# Exploring a minibinder's interface with Bride of doubletime

The starting design was a helical minibinder of 91 residues, modelled against a largely helical surface of its target, the Drosophila melanogaster protein Bride of doubletime. All structures and binding outcomes described here were computational predictions, and none was measured.

Target sequence: MDWYVGTEWEDKNRGLAKKVIGLQFTEMDKPTIISTVEFSVNKKATNLGGRPSKYLVSDESATYPQKHSLEMGTSLTAVDCYLELLLQQFVPGETAACSITTKTGERIEFELKLEKIVKNTQVEKLSAAEIYEVALRLKESGVATFKTFPKFAFDYFVRAAKLLITYKPFDKLTKKTNGINGQAVEELFIQIQTNLAACLLQEKRYEHVIYHTQFVETEESPSEKSIYRRALAYYHLKEFAKAQATIERMPNYEEKREFSKLRDNIAVSWKDSKAHYKEVVQRMFS

Starting binder sequence: GLFEQIDEILEESKDIDELVDRLVDFIEANRGVEKELLERLIRESAFTVGSYLELQGMRKSDGDEDAQELAKKDPQKYVDEFERRVKKVLS

Structure prediction before any mutation:
Amino acid sequence: MDWYVGTEWEDKNRGLAKKVIGLQFTEMDKPTIISTVEFSVNKKATNLGGRPSKYLVSDESATYPQKHSLEMGTSLTAVDCYLELLLQQFVPGETAACSITTKTGERIEFELKLEKIVKNTQVEKLSAAEIYEVALRLKESGVATFKTFPKFAFDYFVRAAKLLITYKPFDKLTKKTNGINGQAVEELFIQIQTNLAACLLQEKRYEHVIYHTQFVETEESPSEKSIYRRALAYYHLKEFAKAQATIERMPNYEEKREFSKLRDNIAVSWKDSKAHYKEVVQRMFS
Amino acid sequence: GLFEQIDEILEESKDIDELVDRLVDFIEANRGVEKELLERLIRESAFTVGSYLELQGMRKSDGDEDAQELAKKDPQKYVDEFERRVKKVLS
Repeated sequence: MDWYVGTEWEDKNRGLAKKVIGLQFTEMDKPTIISTVEFSVNKKATNLGGRPSKYLVSDESATYPQKHSLEMGTSLTAVDCYLELLLQQFVPGETAACSITTKTGERIEFELKLEKIVKNTQVEKLSAAEIYEVALRLKESGVATFKTFPKFAFDYFVRAAKLLITYKPFDKLTKKTNGINGQAVEELFIQIQTNLAACLLQEKRYEHVIYHTQFVETEESPSEKSIYRRALAYYHLKEFAKAQATIERMPNYEEKREFSKLRDNIAVSWKDSKAHYKEVVQRMFS
Repeated sequence: GLFEQIDEILEESKDIDELVDRLVDFIEANRGVEKELLERLIRESAFTVGSYLELQGMRKSDGDEDAQELAKKDPQKYVDEFERRVKKVLS
């Protein structure tokens, strides 16, 4: 695939685009989700508005280029998360005109140069302990962005889960051999899955919640949050028997307001579904 | 790297069926790597299949009808199909 001045790249779903405006042919490797890079902002950003960024400025009096360092997976604002993704489409020595198109159609424009990739370790060369540390960092970024930018939080949690899943089953991992024991990895993975379920519930993606909370069926003592989220998803899917069985995994669930409310909702809706079925059958044979 | 190629396939695929096809082909093309590495690639690919519908839905504009259609699809069905096809091509 040829990479030349004028080459365009686009991600319509995220509203991202770049066009190559300068190249220095040295390396063709792009940054990865675990890279650390040095890059320059070559001129003021247009239409940035009041949006926070560690890197982009709209001040015409600023001196350019402005050099920065970025460790992938640490961005906590929308603009910076998108900038991070754009940089992953650069090669070292590339200068490109970049844009982010917002949901309202505003187009934020800026110019970046990828100066170098300081740290570009391939994922397959990381130990289980190193994978754990990267996944933990990504989960922490997801938690930090969940309230303000839940779609970015979701992406962070998926990236973290993808790294950890490669080591399933986790019980083979020992601190002596792998630098991390399997229980610690499994606990982090379950936390990430529970957080994914929260994001998916907000988006009303109930079957996907079930997919990410399967561990509730096999875990000896699953968390209250994981049980509740799985049960709530079953309730919305009208799987009332499964919803009830799931809340019963929580000891003393009747003493917990949210669980007792869900139990009551299940009971009412389950009763109504039985009455409706009985009515339909009677009509078919009348 | 090889895990980066899985991410590239994810970002380039237009729908879940293309994603599954391309990931199965990717696993078959790499069947000669070390066994433990191959198993890791399969597990990440399976998770990528399982999360694809969610990722695509999250990236679309609010109220997009495509996001609603993606929400109706069962991720486990596609993961099971991926794993079945991988077992076949590696047998």

The binder's third helix formed the center of the interface, running from target Thr166 and Tyr167 toward target Phe154 and His208. On one flank, the first helix met target Val123, Glu124 and Lys162. On the other, the fifth helix rested on target Tyr211. Each variant was built from, and compared with, the best design so far, called the baseline.

## p.Phe3Val + p.Arg43Ala

Binder Phe3 lay against target Val123, Glu124 and Thr166, while binder Arg43 hydrogen-bonded to the backbone of target Ile165, Thr166 and Lys168. Shortening both rendered the binder less sticky in the prediction, so the baseline stayed.

Binder Val3 no longer reached target Thr166, and binder Ala43 only grazed target Ile165. The lost packing and hydrogen bonds offered a likely explanation, though the cost could not be divided between the changes.

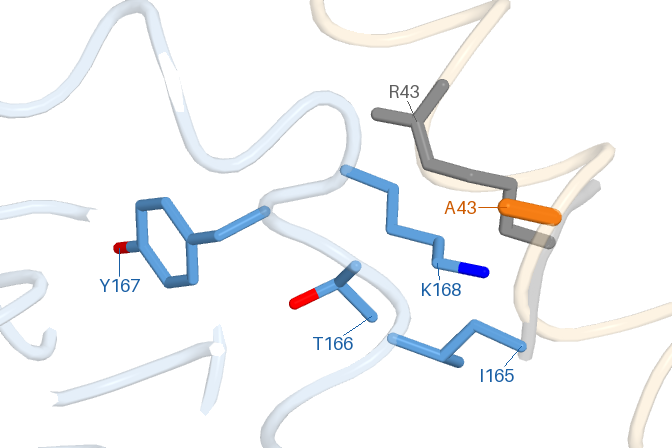
The p.Arg43Ala site, with the old side chain in gray, the new one in orange, and target Ile165, Thr166, Tyr167 and Lys168 in blue. Throughout, dashed lines are the polar contacts of just the one model drawn; the text goes by what most predictions agree on, which may be fewer bonds.

## p.Arg40His + p.Arg59Ala

Binder Arg40 rested on target Thr166 and Tyr167, and binder Arg59 touched target Arg14 despite their shared positive charge. These changes seemed to hurt predicted binding severely and were dropped.

Binder His40 made only glancing contact with target Thr166 and Lys168, as did binder Ala59 with target Asn13. Any relief from charge repulsion was apparently outweighed by the loss of the long side chains.

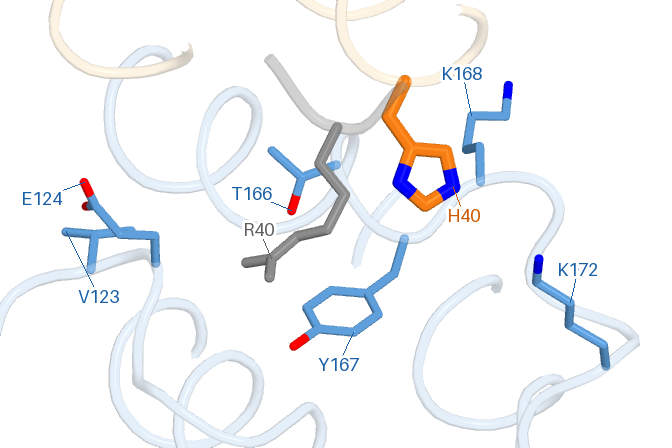
The p.Arg40His change beside target Thr166, Tyr167 and Lys168.

## p.Gln76Met

Binder Gln76, in the fifth helix, leaned on target Tyr211 and hydrogen-bonded to target Gln214. Following the change, the target was predicted to be bound about as well as by the baseline, which was retained.

Methionine preserved the contact with the ring but gave up the hydrogen bond, suggesting that this bond contributed little.

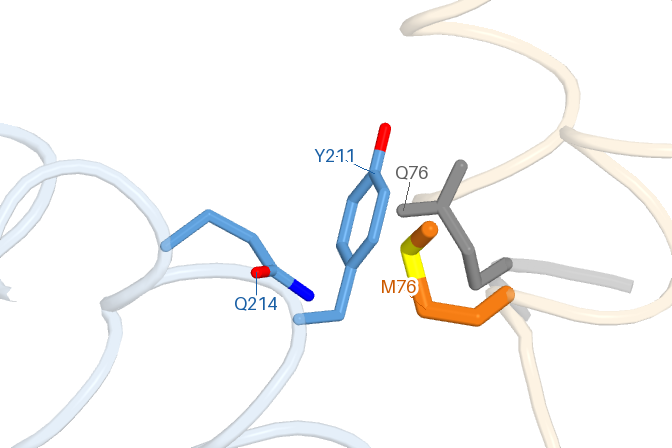
The p.Gln76Met change with target Tyr211 and Gln214.

## p.Arg43Val + p.Glu54Lys

Binder Arg43 held the target backbone around Thr166. Binder Glu54 lay against target Phe154 and Leu200 and hydrogen-bonded to target His208 and His212. Replacing both made the modelled binder far less sticky, and the pair was discarded.

Binder Val43 touched only target Ile165, while binder Lys54 kept the hydrophobic neighbors but lost the histidines. Valine's side chain cannot donate hydrogen bonds, and a charged lysine cannot accept them, so either change could have contributed.

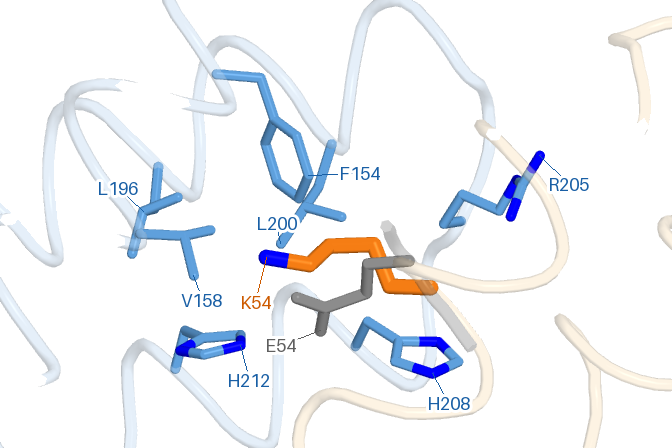
The p.Glu54Lys change among target Phe154, Leu200, His208 and His212.

## p.Arg59Gln + p.Pro75Arg

Binder Arg59 sat against target Arg14, and binder Pro75 nestled against target His208 and Tyr211. The pair appeared to hurt computed binding and was not kept.

Binder Gln59 scarcely reached target Lys151. Binder Arg75 retained proline's partners and bonded to the backbone of target Glu207, but binder Gln76 and Val79 lost their packing against target Tyr211. The fifth helix may have sat less snugly, although neither change was tested alone.

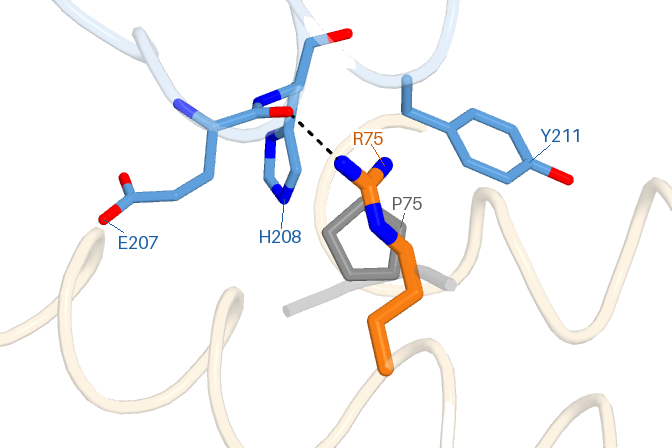
The p.Pro75Arg change near target Glu207, His208 and Tyr211.

## p.Glu11Asp + p.Phe47Tyr

Binder Glu11 formed a salt bridge with target Arg14 but also lay near the like-charged target Asp11. Binder Phe47 fitted among target Ala161, Lys162, Ile165 and His212. After these changes, the target was expected to be bound about as well as before, and the baseline stood.

The shorter binder Asp11 had no steady partner. Binder Tyr47 kept the ring's contacts and added hydrogen bonds to target Gln193 and His212. Gains and losses may have cancelled, or both may have been small.

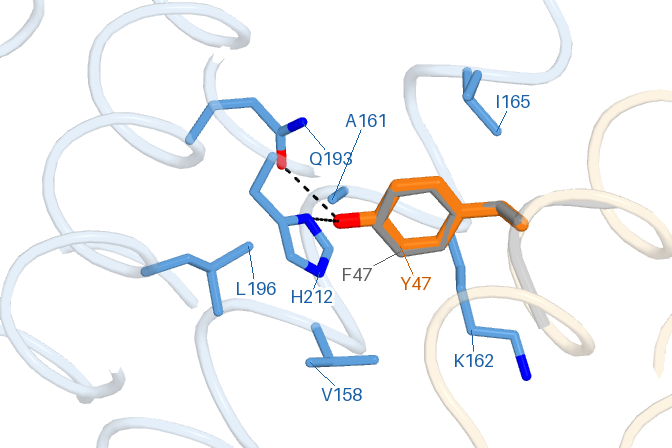
The p.Phe47Tyr change among target Ile165, Gln193 and His212.

## p.Arg40Glu

This change reversed the charge of binder Arg40, which lay across target Thr166 and Tyr167. It left the binder less sticky in the model and was set aside.

Glutamate merely brushed target Thr166, and nearby binder Arg43 lost packing against target Ile165 and Thr166. Arginine's reach probably helped seat this part of the third helix.

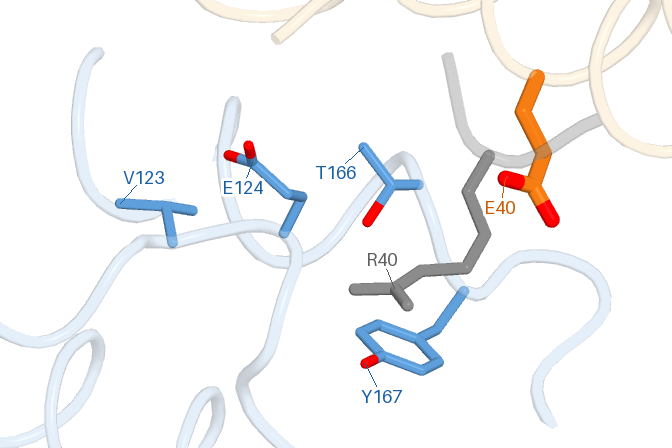
The p.Arg40Glu change next to target Thr166 and Tyr167.

## p.Glu44Ser + p.Phe47Gln

Binder Glu44 contacted target Lys162 and Thr166, a helical turn from where binder Phe47 met target Ala161, Lys162, Ile165 and His212. These changes seemed to harm predicted binding greatly and were rejected.

The binder shifted on the target. Its Ser44 bonded to the backbone of target Lys162, and its Gln47 bonded to target Lys168, keeping only target Ile165 among the ring's former partners. New polar contacts apparently could not make up for the original fit.

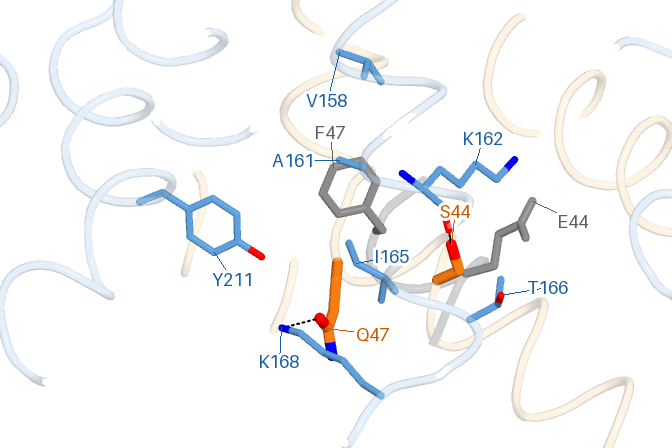
The p.Glu44Ser + p.Phe47Gln changes with target Lys162, Ile165, Thr166 and Lys168.

## p.Glu54Tyr

Binder Glu54, the hydrogen-bond partner of target His208 and His212, was exchanged for an aromatic residue. The target was then predicted to be bound less well than by the baseline, so glutamate stayed.

Tyrosine lay against target Phe154, Leu200, Glu203, Arg205 and His208 but bonded to neither histidine. Lysine had lost the same bonds, suggesting that this site suited a carboxylate acceptor better than extra bulk.

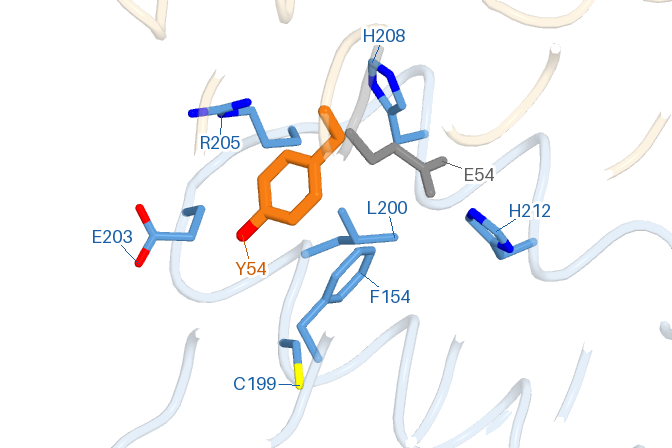
The p.Glu54Tyr change among target Phe154, Arg205, His208 and His212.

## p.Gly1Tyr + p.Arg40Tyr

Binder Gly1, at the chain's tip, hardly met target Gln122 and Glu124, whereas binder Arg40 covered target Thr166 and Tyr167. Tyrosine at both positions rendered the modelled binder much less sticky, and neither was retained.

Binder Tyr1 made a backbone hydrogen bond to target Glu124. Binder Tyr40 kept target Thr166 but missed target Tyr167, as histidine and glutamate had. That loss may have contributed, but the contacts did not clearly explain so large a drop.

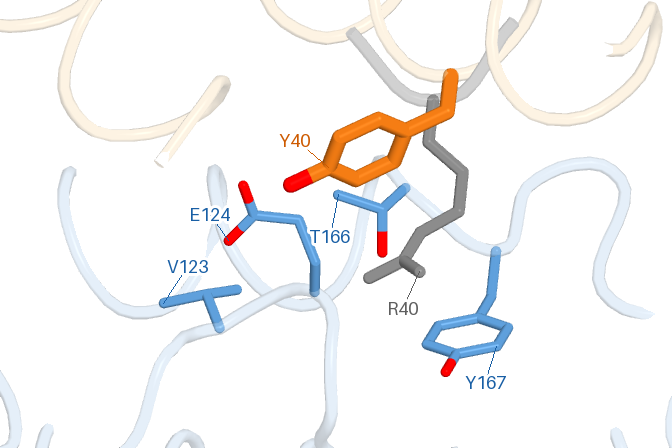
The p.Arg40Tyr change alongside target Thr166 and Tyr167.

## p.Thr48Ile + p.Ala67Asp

Binder Thr48 hydrogen-bonded to target Lys162, and binder Ala67, in the fourth helix, only just reached target Arg205. The pair seemed to help predicted binding, and this variant became the baseline.

Binder Ile48 packed against target Lys162, whose long carbon chain can serve as a hydrophobic surface. Binder Asp67 formed a salt bridge with target Arg205. Either contact could have supplied the gain, which came despite lost backbone hydrogen bonds at binder Gly57 and Met58.

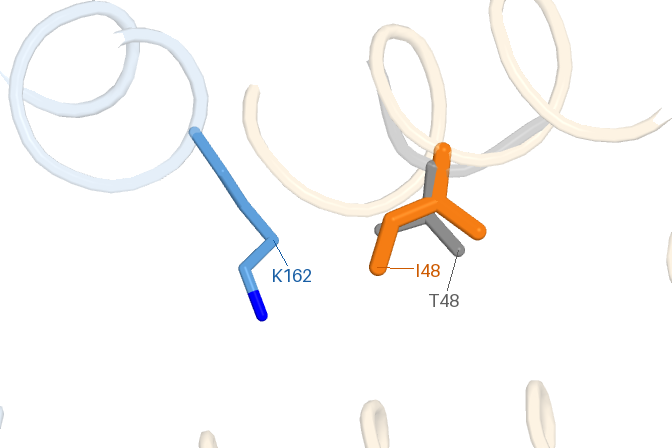
The p.Thr48Ile change beside target Lys162.

## p.Arg40Met

In the new baseline, binder Arg40 lay on target Thr166 and Tyr167 and also hydrogen-bonded to the threonine. With methionine there, the target was expected to be bound less well, and arginine remained.

Methionine kept both packing partners but lost the hydrogen bond. Length alone therefore seemed insufficient, and arginine's polar, positively charged tip probably mattered too.

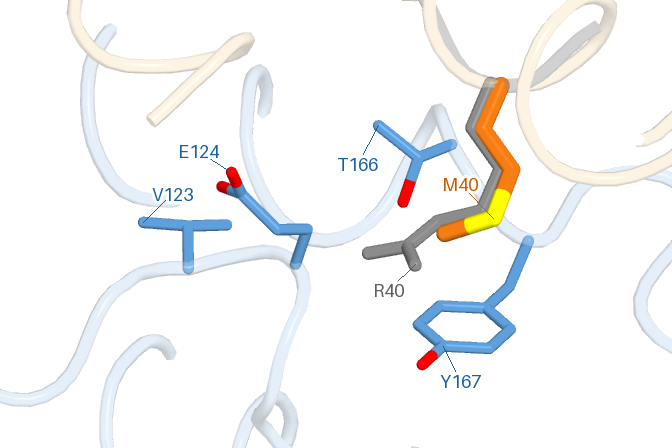
The p.Arg40Met change with target Thr166 and Tyr167.

## p.Phe47Asn

Binder Phe47 now contacted target Val158 as well as target Ala161, Lys162, Ile165 and His212. Asparagine made the binder far less sticky in the prediction and was discarded.

The variant could not be placed reliably on the target, so no new contacts could be described. A small polar amide presumably left this mostly hydrophobic pocket unfilled.

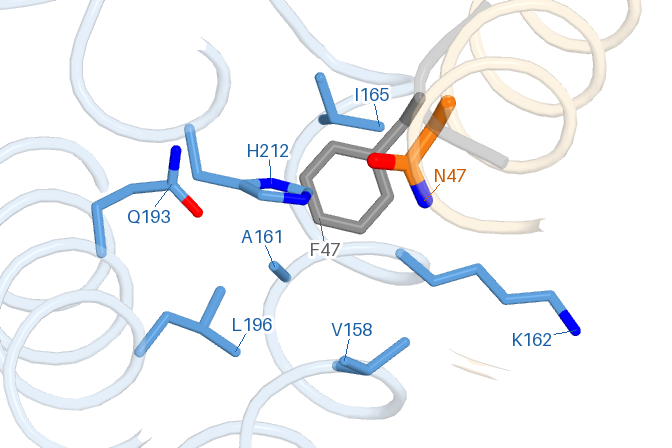
The p.Phe47Asn change with target Val158, Ala161, Ile165 and His212.

## p.Lys72Leu

Binder Lys72, in the fourth helix, had only marginal contact with target Glu207. The change seemed to matter little for computed binding, and the baseline was unchanged.

Leucine's contact was just as faint. The original opposite charges had formed no salt bridge, so there was probably little to lose.

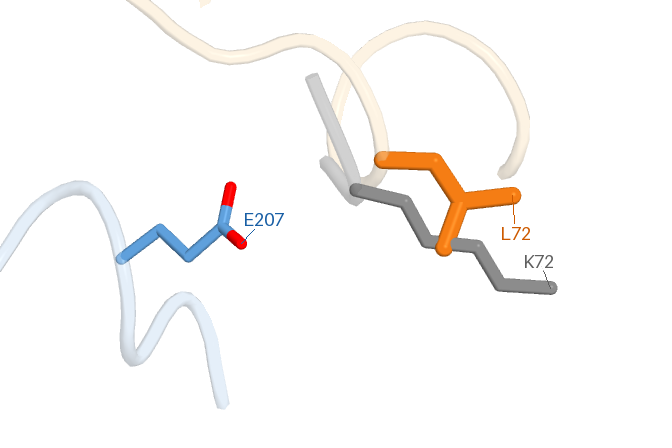
The p.Lys72Leu change near target Glu207.

## p.Phe47Met

Here a flexible hydrophobic chain replaced the ring of binder Phe47, which spanned the pocket between target Val158, Ile165 and His212. Afterward, the target was predicted to be bound far worse than by the baseline, so phenylalanine stayed.

Methionine retained target Ala161, Lys162 and Ile165 but missed target Val158 and His212. Binder Glu54 also lost its hydrogen bond to that histidine. The pocket apparently needed a broad, rigid ring as well as hydrophobicity.

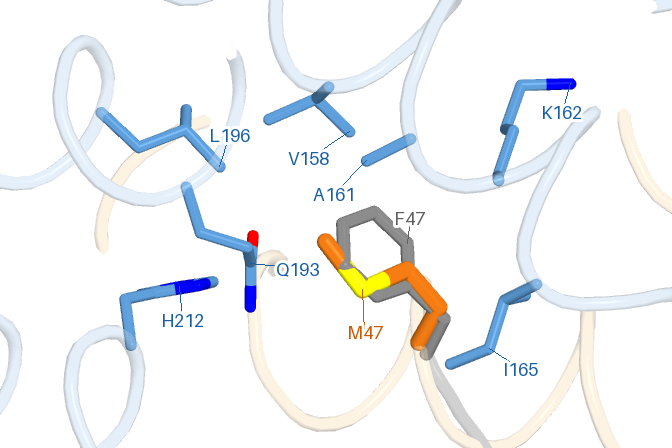
The p.Phe47Met change among target Val158, Lys162, Ile165 and His212.

## p.Glu44Tyr

In this baseline, binder Glu44 packed only against target Lys162. Tyrosine rendered the modelled binder stickier, and the variant became the new baseline.

Binder Tyr44 spread across target Lys162, Leu163 and Thr166. This wider coverage probably explained the gain, even though a salt bridge between binder Arg59 and target Asp155 disappeared. The same substitution had fared worse at binder position 54, where glutamate had hydrogen bonds to lose.

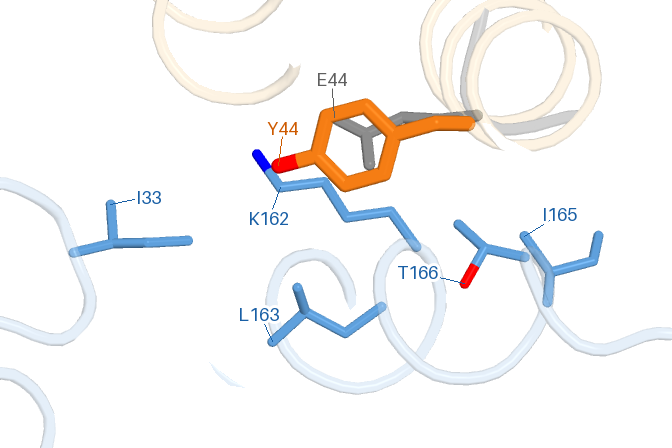
The p.Glu44Tyr change beside target Lys162, Leu163 and Thr166.

## p.Phe47Tyr + p.Asp67Ala

Binder Phe47 occupied its pocket beside target Ile165 and His212, and binder Asp67 paired with target Arg205. Together, the changes appeared to make little difference to predicted binding and were not carried forward.

Binder Tyr47 kept the pocket contacts, reached target Phe189 and hydrogen-bonded to target Gln193, while binder Ala67 gave up the salt bridge. Tyrosine again seemed tolerated, but because it never came alone, any benefit could have been masked by the accompanying change.

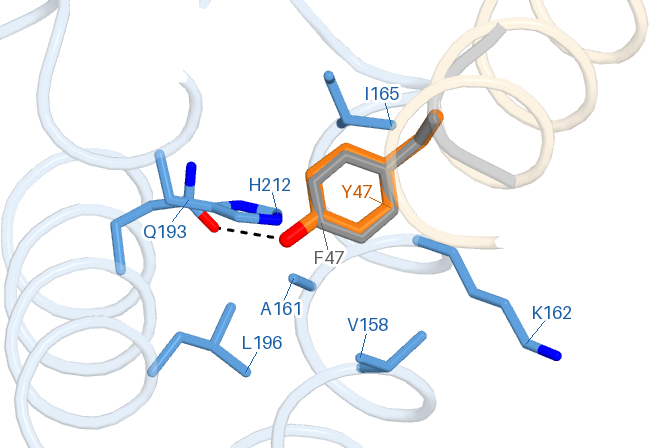
The p.Phe47Tyr change with target Val158, Ile165, Gln193 and His212.

## The design carrying p.Glu44Tyr + p.Thr48Ile + p.Ala67Asp

The best design overall combined these three changes. It was predicted to bind far better than the starting design, and its interface was modelled with confidence.

Final binder sequence: GLFEQIDEILEESKDIDELVDRLVDFIEANRGVEKELLERLIRYSAFIVGSYLELQGMRKSDGDEDDQELAKKDPQKYVDEFERRVKKVLS

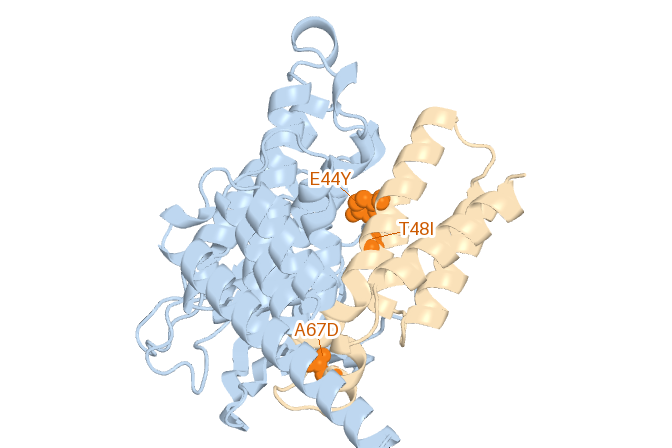
The whole final complex, with the target in pale blue, the binder in pale orange, and side chains that differ from the start as orange spheres.

## What this target wants from a binder

The predictions favored an interface carried by the binder's third helix. Binder position 47 called for an aromatic ring, phenylalanine or tyrosine, in the pocket lined by target Ala161, Ile165 and His212. Binder position 54 did best with glutamate facing target His208 and His212. Arginine surpassed every replacement at binder position 40 and also looked preferable at 43, although that position was changed only alongside others.

Around this core, the predictions favored tyrosine at binder position 44 and the combination of isoleucine at 48 with aspartate at 67, which added packing around target Lys162 and a charge partner for target Arg205. Binder positions 72 and 76 tolerated the hydrophobic replacements tried. The models argued against removing the ring at 47, replacing the arginines near target Thr166, or trading the histidine hydrogen bonds for bulk, and more tentatively against loosening the fifth helix from target Tyr211.